Target, an Hpt domain-containing protein from Zooshikella: MEHIDLAALQELQEVMEDEYNQLVETFIRDSEQRIAAMDEALAEHDAEQMRELAHSLKGSCLNMFITPLAHLAREIENLARERQLEPISPLILGLQQEFKTVSRLLKETLTD
Starting binder, an antibody Fv with a heavy-chain and a light-chain variable domain: VH: EVQLVESGGGLVQPGGSLRLSCAASGFSIRFSPTHWVRQAPGKGLEWVAATQVIRGTTTYADSVKGRFTISADTSKNTAYLQMNSLRAEDTAVYYCARGVIVSPYLFTYWGQGTLVTVSS VL: DIQMTQSPSSLSASVGDRVTITCRASQSIFSYLAWYQQKPGKAPKLLIYSASTLQSGVPSRFSGSRSGTDFTLTISSLQPEDFATYYCQQYFELATFGQGTKVEIK

The predicted pose of the binder on its target:
């Protein structure tokens, strides 16, 4: 149910001060690029590239306290590590849906 | 303002040990990844080690694994590099660098460095 | 391991010149490429990240671009303060630097 640990994110926001909005914008932009690249890696049957993309997205999500999205990325990473690409396609769809929700929620935390 | 101040460099014999410190201010090492990057005299940059306190992880370059240990004391907002079994090729200026939370290996701020010389 | 091949290793240029430095990654790193400037005796300074995004406070004469695994740093009109060594660095998986490009006054 909790897409983002908002209490932890609020602590991060307080520590980051003026840098917080740029941090959120960077996360959204970079995550969009990683997810788009996952579609390409899947189409090319490139398991190592898929693993690296998923690992990177998982790390960014954990650092922003976005645990459900991080767990989806970890599932993709684990399957890619074992070169099992077929089950990844439906997980990417779930990842995209969760990312839309996370992006909307993060944008609501932005300050003037 | 963000600052990183390295200390603890010096002259040491091969096989010796040194401990470097990186005192951070203007940001929290609890949240921001912290790194050591070194540069041998007249040479390029080489990443050495990272700590990501939030994730509970430390990561090392192959050239230093088993000899160097990065650690953090969040109450002092200070990172450390314990260097053991030092070799001549470890001679370098050691920089502390701040990573970006969502891209941990992008180095946005650097300290001024501390020189480590490993020589008989 | 991701290797970064930077060229040239050095170049000489005059104030006002257009300078181009290139960097090639050994595999796709998408746009996770940074450029740093380092002056003698000083720490590196971040110029560009995400291949083409200028860090705050960096003059607009600096620009970066990407074509596949090839990355370019351009200085459109070289200034006296731009004589330095420049490094590319991938940050997609760990950190790997190019060997550096020394820009010297002609």
């Amino acid at each position: 149910m909790e897409h983002i640990d908002l209490a932890a994110l609020q602590e991060l926001q307080e520590v980051m001060e003026d840098e917080y909005n740029q941090l959120v914008e960077t996360f959204i932009r970079d995550s969009e690029q990683r997810i788009a690249a996952m579609d390409e890696a899947l189409a090319e049957h490139d398991a190592e590239q898929m693993r690296e993309l998923a690992h990177s997205l998982k790390g960014s999500c954990l650092n922003m306290f976005i645990t459900p999205l991080a767990h989806l990325a970890r599932e993709i990473e684990n399957l890619a590590r074992e070169r099992q690409l077929e089950p990844i396609s439906p997980l990417i769809l779930g990842l995209q849906q969760e990312f839309k929700t996370v992006s909307r929620l993060l944008k609501e935390t932005l300050t003037d | 303002e963000v600052q990183l101040v390295e200390s603890g460099g010096g002259l040491v014999q091969p096989g010796g040990s040194l401990r470097l410190s990186c005192a951070a201010s203007g940001f929290s090492i609890r949240f921001s990844p912290t790194h050591w990057v070194r540069q041998a005299p007249g040479k390029g940059l080489e990443w050495v080690a990272a700590t990501q306190v939030i994730r509970g992880t430390t990561t090392y370059a192959d050239s230093v694994k088993g000899r160097f240990t990065i650690s953090a004391d969040t109450s002092k907002n200070t990172a450390y590099l314990q260097m053991n079994s030092l070799r001549a090729e470890d001679t370098a200026v050691y920089y502390c660098a701040r990573g970006v939370i969502v891209s941990p290996y992008l180095f946005t701020y650097w300290g001024q460095g501390t020189l480590v010389t490993v020589s008989s | 391991d991701i290797q970064m091949t930077q060229s040239p290793s050095s170049l000489s240029a005059s104030v006002g010149d257009r300078v181009t430095i290139t960097c090639r990654a050994s595999q796709s790193i998408f746009s996770y490429l940074a450029w740093y400037q380092q002056k003698p005796g000083k720490a590196p300074k971040l110029l560009i990240y995400s291949a083409s995004t200028l860090q705050s406070g960096v003059p607009s004469r600096f620009s970066g671009s990407r074509s596949g695994t090839d990355f370019t740093l351009t200085i459109s009109s070289l200034q006296p303060e731009d004589f330095a060594t420049y490094y590319c660095q991938q940050y997609f998986e760990l950190a790997t630097f190019g060997q550096g490009t020394k820009v010297e006054i002609k």

Residues are numbered sequentially along each chain, so antibody positions don't follow a standard antibody scheme. The target site is mostly helical, with F65 in a loop. It mixes greasy side chains (L12, V15, M16, L23, F27, L62, M64, F65) with charged ones (E11, E19, D30, R34, E52) and polar ones such as Q33, Q49 and N63.

In the starting model, the heavy chain covers the greasy part. Heavy-chain F31 packs on target E11, L12, V15 and F65, I54 on F65, I101 on M16, L23 and N63, and V102 on L23, T26, F27 and M64. Heavy-chain R30 and R98 form salt bridges with target E11 and E19. The light chain sits over the neighboring polar stretch, where its F30 packs on target A37, Q49 and L53, and its F92 on E52 and L53. The structures and the affinity changes described here all come from computation; no experiment has checked any of them.

The first substitution is light-chain Y32F. Y32 packs on target D30 and R34, and hydrogen-bonds to R34 and to the backbone of D30. Predicted affinity increases greatly, and the mutant becomes the incumbent. F32 keeps the packing on D30 and R34 but loses both hydrogen bonds. Perhaps the aromatic ring matters more here than the hydroxyl, which is costly to bury.

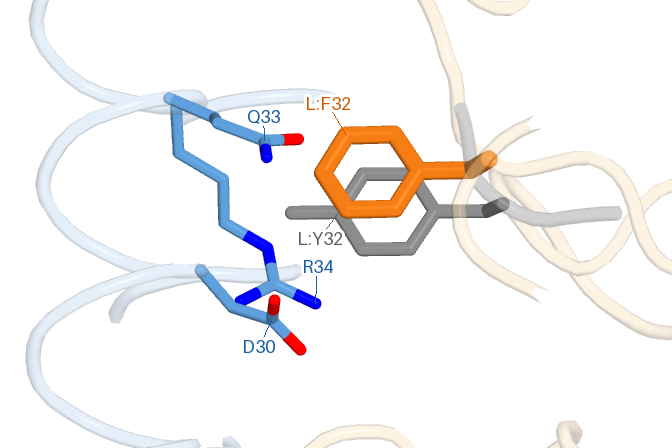
Light-chain Y32F beside target D30, Q33 and R34, with the old side chain in gray, the new one in orange and the target's residues in blue. In every panel, a dashed line is a polar contact in that particular model; the description keeps to bonds found in a majority of the models.

Next comes heavy-chain S28R, at the edge of the site, where S28 makes only slight contact with target V15. Predicted affinity falls, so the incumbent stays. R28 does pack on V15, but a charged side chain is probably a poor partner for a small greasy one.

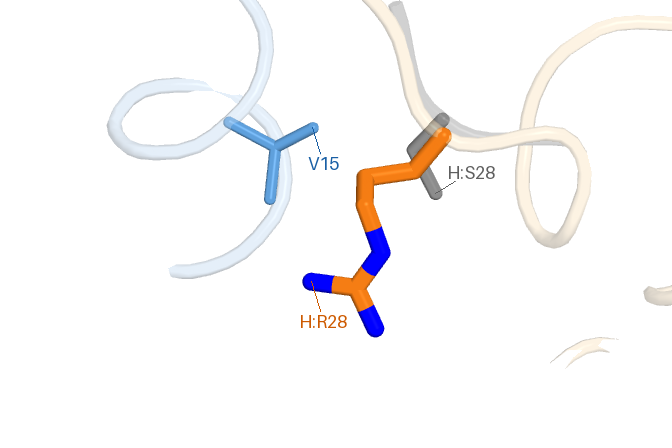
Heavy-chain S28R beside target V15.

Light-chain F32L returns to the position changed first, where the incumbent's F32 packs on target D30 and R34. Here predicted affinity decreases sharply, and F32 is retained. The model can't place this mutant on the target with confidence, so there are no new contacts to interpret. Leucine is greasy but not aromatic, which suggests that grease alone doesn't replace the ring.

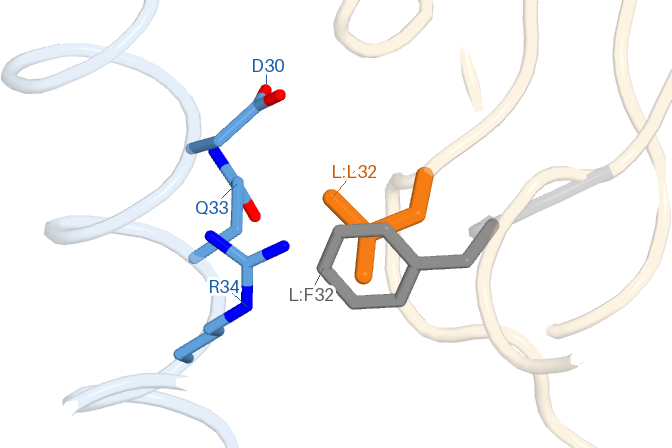
Light-chain F32L beside target D30, Q33 and R34.

Heavy-chain S103Q lengthens a side chain that hydrogen-bonds to target D30. Predicted affinity barely moves, and the incumbent is kept. Q103 hydrogen-bonds to both D30 and R34 and packs on D30, while light-chain F32 and F92 gain packing on target Q33 and Q49. These additions bring no predicted benefit, and the contacts don't show why.

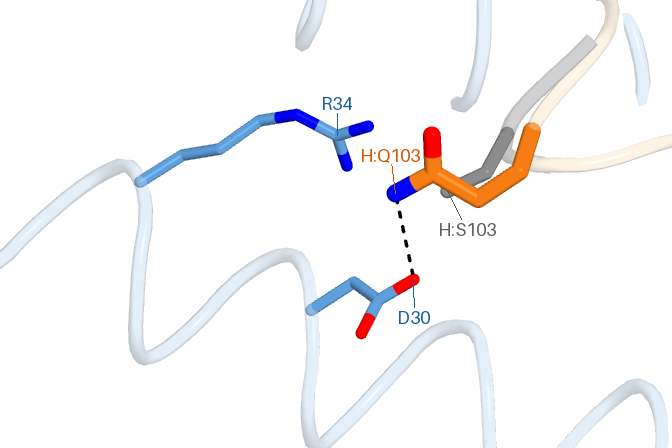
Heavy-chain S103Q beside target D30 and R34.

Light-chain S50I replaces a small polar residue whose side chain hydrogen-bonds to target Q33. For this mutant, predicted affinity falls steeply, and S50 remains in the incumbent. I50 packs on D30 and Q33 but can't hydrogen-bond through its side chain, and heavy-chain V102 gains a backbone hydrogen bond to R34. A likely reason is that a greasy side chain is set against polar neighbors.

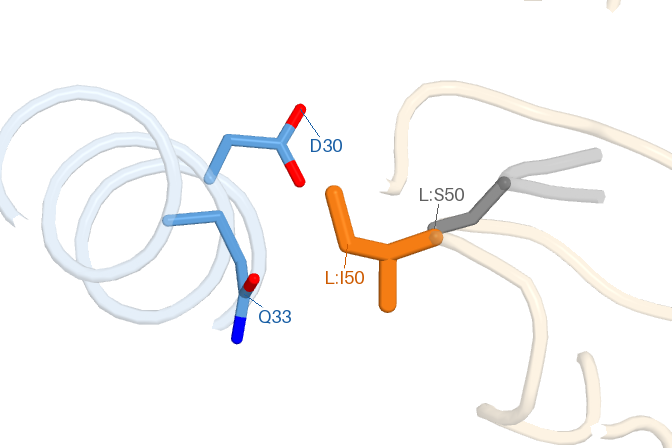
Light-chain S50I beside target D30 and Q33.

Heavy-chain S103G goes back to the residue that hydrogen-bonds to target D30 and removes its side chain. Predicted affinity decreases, and the incumbent is unchanged. G103 has no steady contact with the target, so the loss of the polar contact with D30 probably contributes.

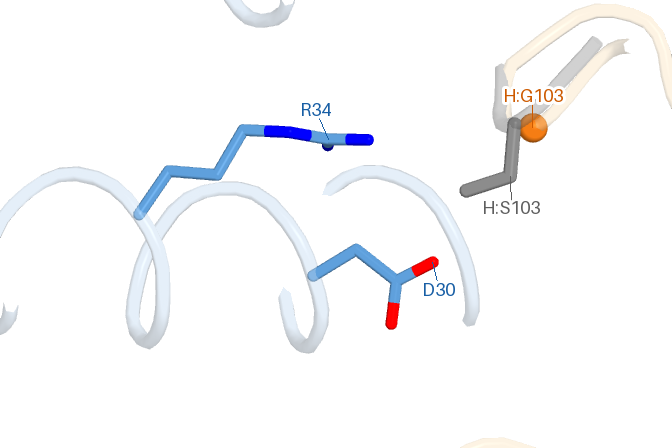
Heavy-chain S103G beside target D30 and R34.

Light-chain F30I trades an aromatic ring for a smaller, branched greasy side chain. F30 packs on target A37, Q49 and L53. With isoleucine, predicted affinity rises, and this mutant is the new incumbent. I30 packs on Q33 and A37 instead, giving up Q49 and L53. The smaller side chain may simply fit better beside A37, though the contact list alone wouldn't have foretold a gain.

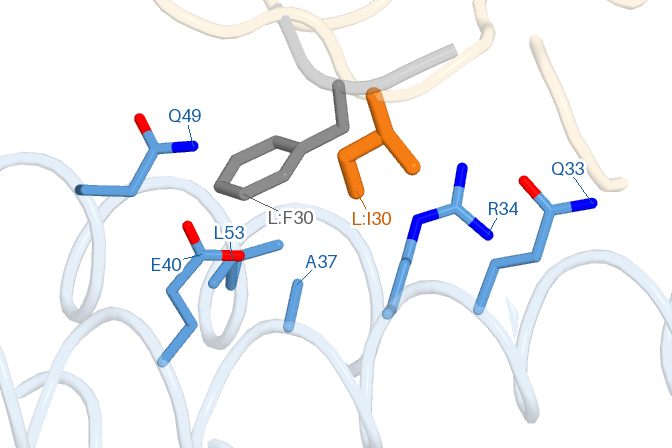
Light-chain F30I beside target Q33, R34, A37, E40, Q49 and L53.

A triple mutant combines heavy-chain S103L with light-chain F32M and Y49L. In the incumbent, S103 hydrogen-bonds to target D30, F32 packs on D30 and R34, and Y49 lightly touches Q22 and R29. The combination causes a large drop in predicted affinity and is set aside. The model finds no reliable placement for it, so no new contacts can be read. All three substitutions put flexible greasy side chains near polar or charged target residues, a plausible problem, but the blame can't be divided among them.

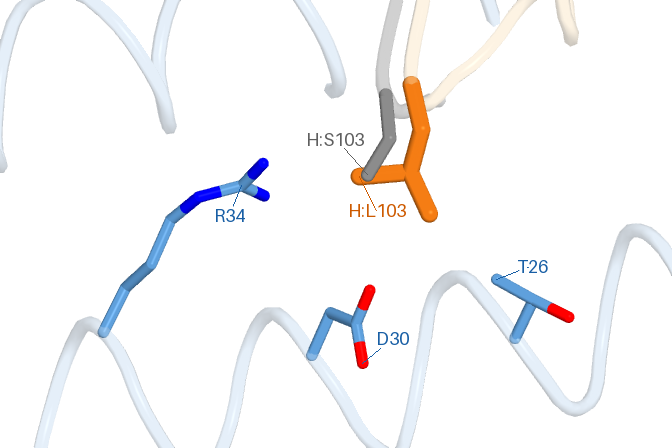
Heavy-chain S103L beside target T26, D30 and R34.

Another triple mutant joins heavy-chain R55E and T108D with light-chain I30F. The incumbent's R55 packs on target L62 and N63, T108 makes no steady contact, and I30 packs on Q33 and A37. Predicted affinity falls by a wide margin, and the incumbent stands. E55 only grazes G59 and N63, D108 still has no steady contact, and F30 packs on A37, Q49 and L53 again. Heavy-chain Q52 loses its hydrogen bond to N63, while S103 gains one to R34. The lost contacts around N63 may matter, but no single substitution can be held responsible.

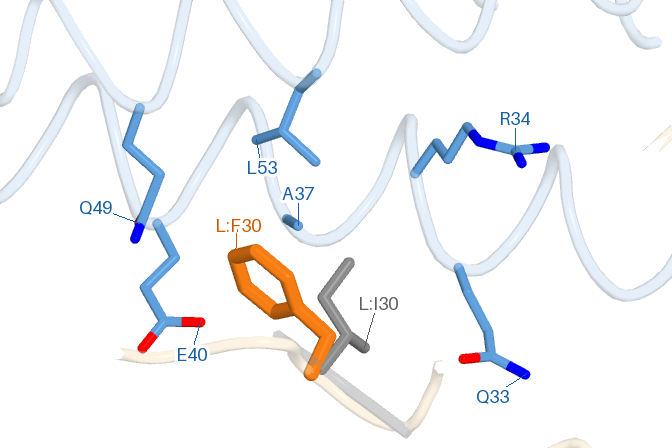
Light-chain I30F beside target Q33, R34, A37, E40, Q49 and L53.

Light-chain S31D adds a negative charge where S31 has slight contact with target Q33. Predicted affinity stays about level, and the incumbent is not replaced. D31 hydrogen-bonds to Q33. Since Q33 is neutral, the new charge has no opposite charge to pair with there, which may be why the extra bond earns so little.

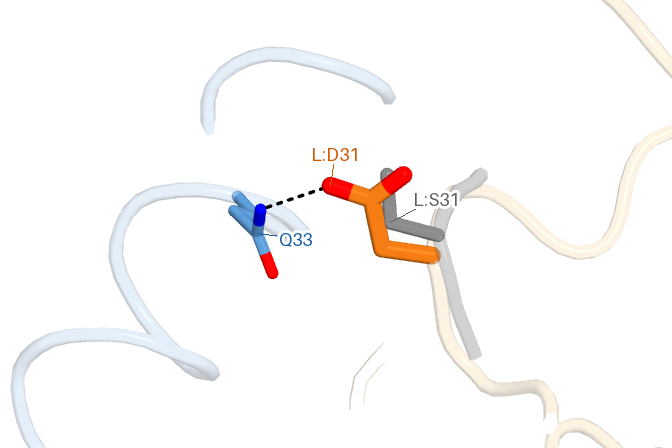
Light-chain S31D beside target Q33.

Three substitutions then arrive together: heavy-chain P104F with light-chain S28Y and F32H. P104 lightly touches target N63, S28 lightly touches Q49, and F32 packs on D30 and R34. Predicted affinity drops heavily, and the incumbent holds. F104 still only brushes N63, Y28 packs on A37 and Q49, and H32 hydrogen-bonds to D30 and packs on it but no longer on R34. Light-chain S31 gains a backbone hydrogen bond to Q33, while heavy-chain Q52 loses its bond to N63 and light-chain I30 its packing on A37. Bulky additions may be disturbing existing contacts, but the mutant doesn't show which one is at fault.

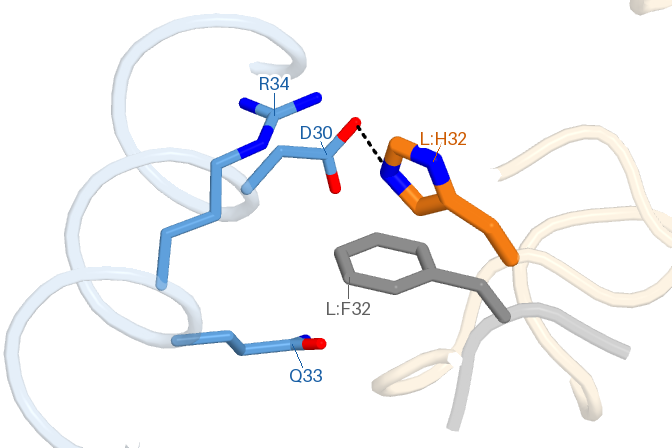
Light-chain F32H beside target D30, Q33 and R34.

The next triple mutant lies wholly in the heavy chain: I54G, V102S and P104I. I54 packs on target F65. V102 packs on L23, T26, F27 and M64 and makes a backbone hydrogen bond to S60, and P104 lightly touches N63. Predicted affinity decreases, leaving the incumbent in place. G54 has no steady contact, S102 keeps its backbone bond and its packing on F27 and M64 only, and I104 still just touches N63. Light-chain I30 also loses packing on Q33. Less greasy contact is the likely reason, with the share of each substitution unresolved.

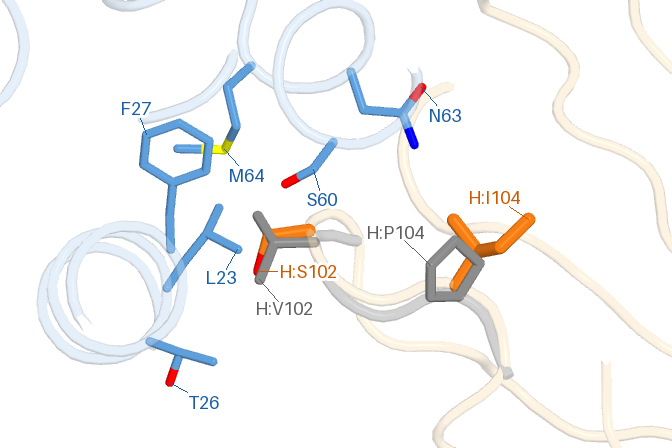
Heavy-chain V102S and P104I beside target L23, T26, F27, S60, N63 and M64.

Heavy-chain S103D puts a negative charge where S103 hydrogen-bonds to target D30. Predicted affinity increases, and D103 enters the incumbent. The new side chain lies close to the like charge of D30 but forms a salt bridge with R34. The attraction to R34 probably outweighs the repulsion from D30.

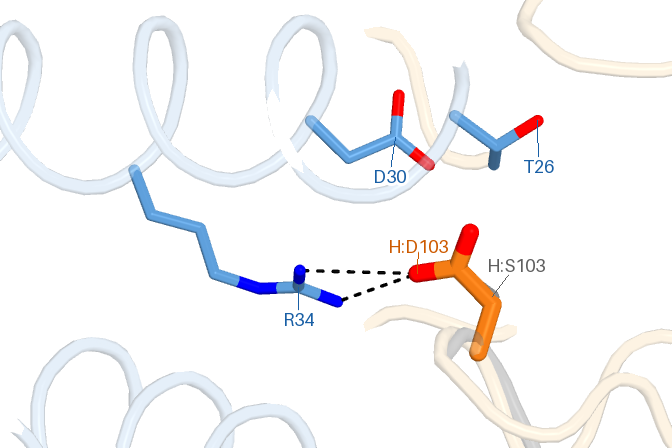
Heavy-chain S103D beside target T26, D30 and R34.

Heavy-chain I54V + R55Q + V100G comes next. I54 packs on target F65, R55 packs on L62 and N63 but sits near the like charge of K58, and V100 has no steady contact. Predicted affinity rises, and the mutant takes over as the incumbent. V54 still packs on F65. Q55 hydrogen-bonds to N63 and to the backbone of G59 and packs on L62, while G100 remains without steady contact. Heavy-chain I101 gains packing on M64, as V102 loses it on L23. Removing the positive charge near K58 is a plausible help, but the three substitutions were not tested apart.

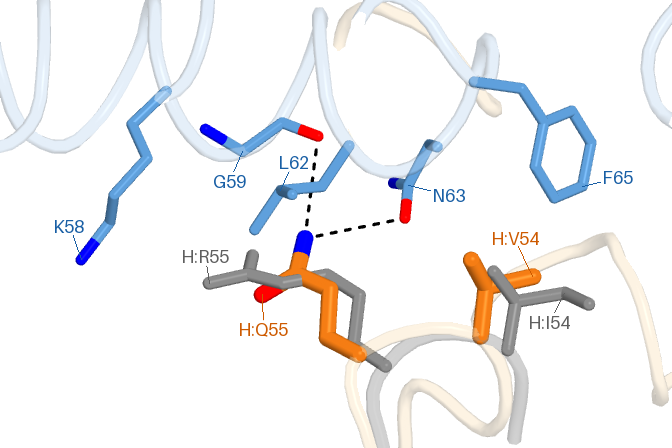
Heavy-chain R55Q and I54V beside target K58, G59, L62, N63 and F65.

A further combination pairs heavy-chain Q55Y and D103Y with light-chain Y49D. Q55 makes the contacts just described with G59, L62 and N63, D103 forms the salt bridge with target R34, and Y49 hydrogen-bonds to Q22. Predicted affinity collapses, and the incumbent survives. The modelled placement is too uncertain to give contacts. Loss of the charge pairing with R34 may play a part, but the effects can't be separated.

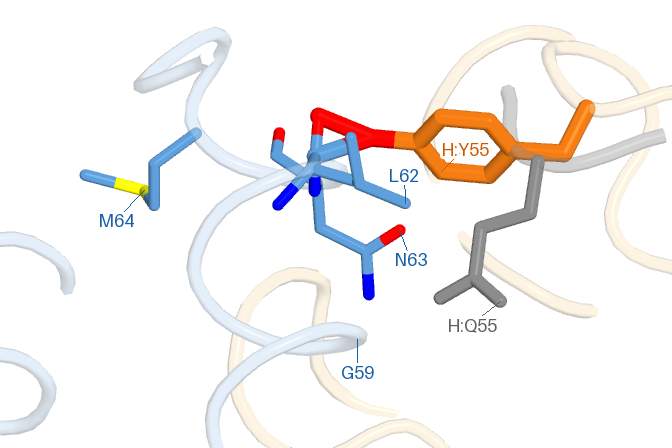
Heavy-chain Q55Y beside target G59, L62, N63 and M64.

Light-chain F92L swaps an aromatic residue that packs on target Q49, E52 and L53. The change leaves predicted affinity nearly the same, so F92 stays. L92 packs on L53 alone and makes a backbone hydrogen bond to S56. Elsewhere, light-chain E93 packs on H55 and hydrogen-bonds to it, and heavy-chain V102 packs on L23. Gains and losses may roughly cancel, since either greasy side chain can cover L53.

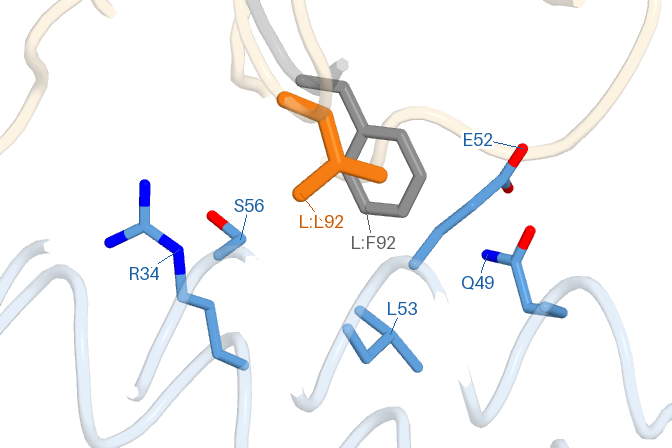
Light-chain F92L beside target R34, Q49, E52, L53 and S56.

Finally, light-chain F32N replaces the ring that packs on target D30 and R34 with a small polar side chain. Predicted affinity falls, and the incumbent is retained. N32 makes only slight contact with R34. Heavy-chain V102 gains packing on L23 and light-chain S31 a backbone hydrogen bond to Q33, but light-chain I30 loses A37 and E93 comes near the like charge of E52. Losing the aromatic packing is the likeliest cause.

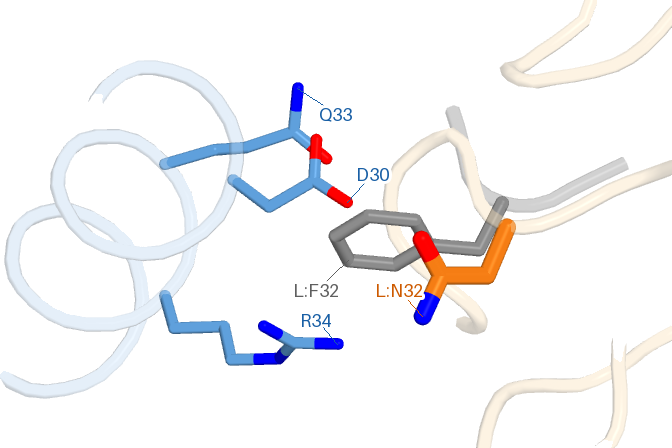
Light-chain F32N beside target D30, Q33 and R34.

The best design overall is therefore the mutant that brought in heavy-chain I54V, R55Q and V100G, on top of heavy-chain S103D and light-chain Y32F and F30I. Its predicted affinity is far above that of the starting design, and its modelled interface is confident.

Final binder, heavy-chain and light-chain variable domains: VH: EVQLVESGGGLVQPGGSLRLSCAASGFSIRFSPTHWVRQAPGKGLEWVAATQVVQGTTTYADSVKGRFTISADTSKNTAYLQMNSLRAEDTAVYYCARGGIVDPYLFTYWGQGTLVTVSS VL: DIQMTQSPSSLSASVGDRVTITCRASQSIISFLAWYQQKPGKAPKLLIYSASTLQSGVPSRFSGSRSGTDFTLTISSLQPEDFATYYCQQYFELATFGQGTKVEIK

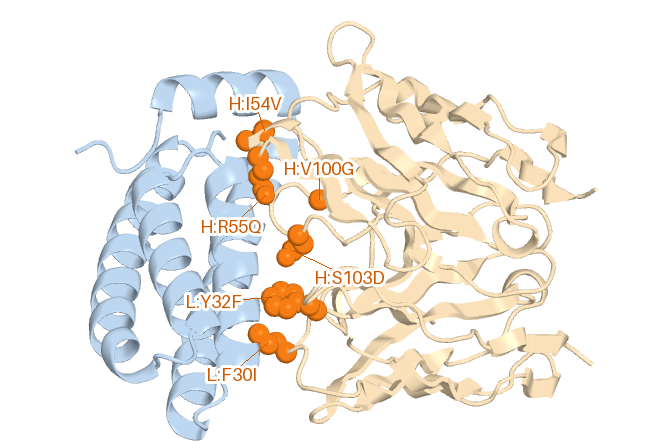
The whole final complex, with the target in pale blue, the binder in pale orange and the side chains that differ from the start as orange spheres.

What does this target want from a binder? The predictions favor a phenylalanine at light-chain 32, against D30 and R34. Tyrosine, leucine and asparagine all do worse there, and methionine and histidine fail in combinations. At heavy-chain 103 they favor a negative charge that can pair with R34. Serine and glutamine are serviceable, glycine is worse, and leucine and tyrosine appear only in failed combinations.

Light-chain 30 suits a compact greasy side chain beside A37, and light-chain 50 should stay small and polar near Q33. Light-chain 92 tolerates either phenylalanine or leucine over L53. Heavy-chain 54 and 102 seem to need greasy side chains, for F65 and for the patch around F27, though that evidence comes from combined substitutions. So does the case for a neutral, hydrogen-bonding glutamine at heavy-chain 55, near K58 and N63.

Heavy-chain F31 and I101 and the salt bridges from R30 and R98 persist from start to final model; they were never varied, so keeping them is only a sensible default. The main things to avoid are greasy side chains facing D30 and Q33 without an aromatic ring, arginine at heavy-chain 28 beside V15, and the assumption that more contacts mean better predicted binding.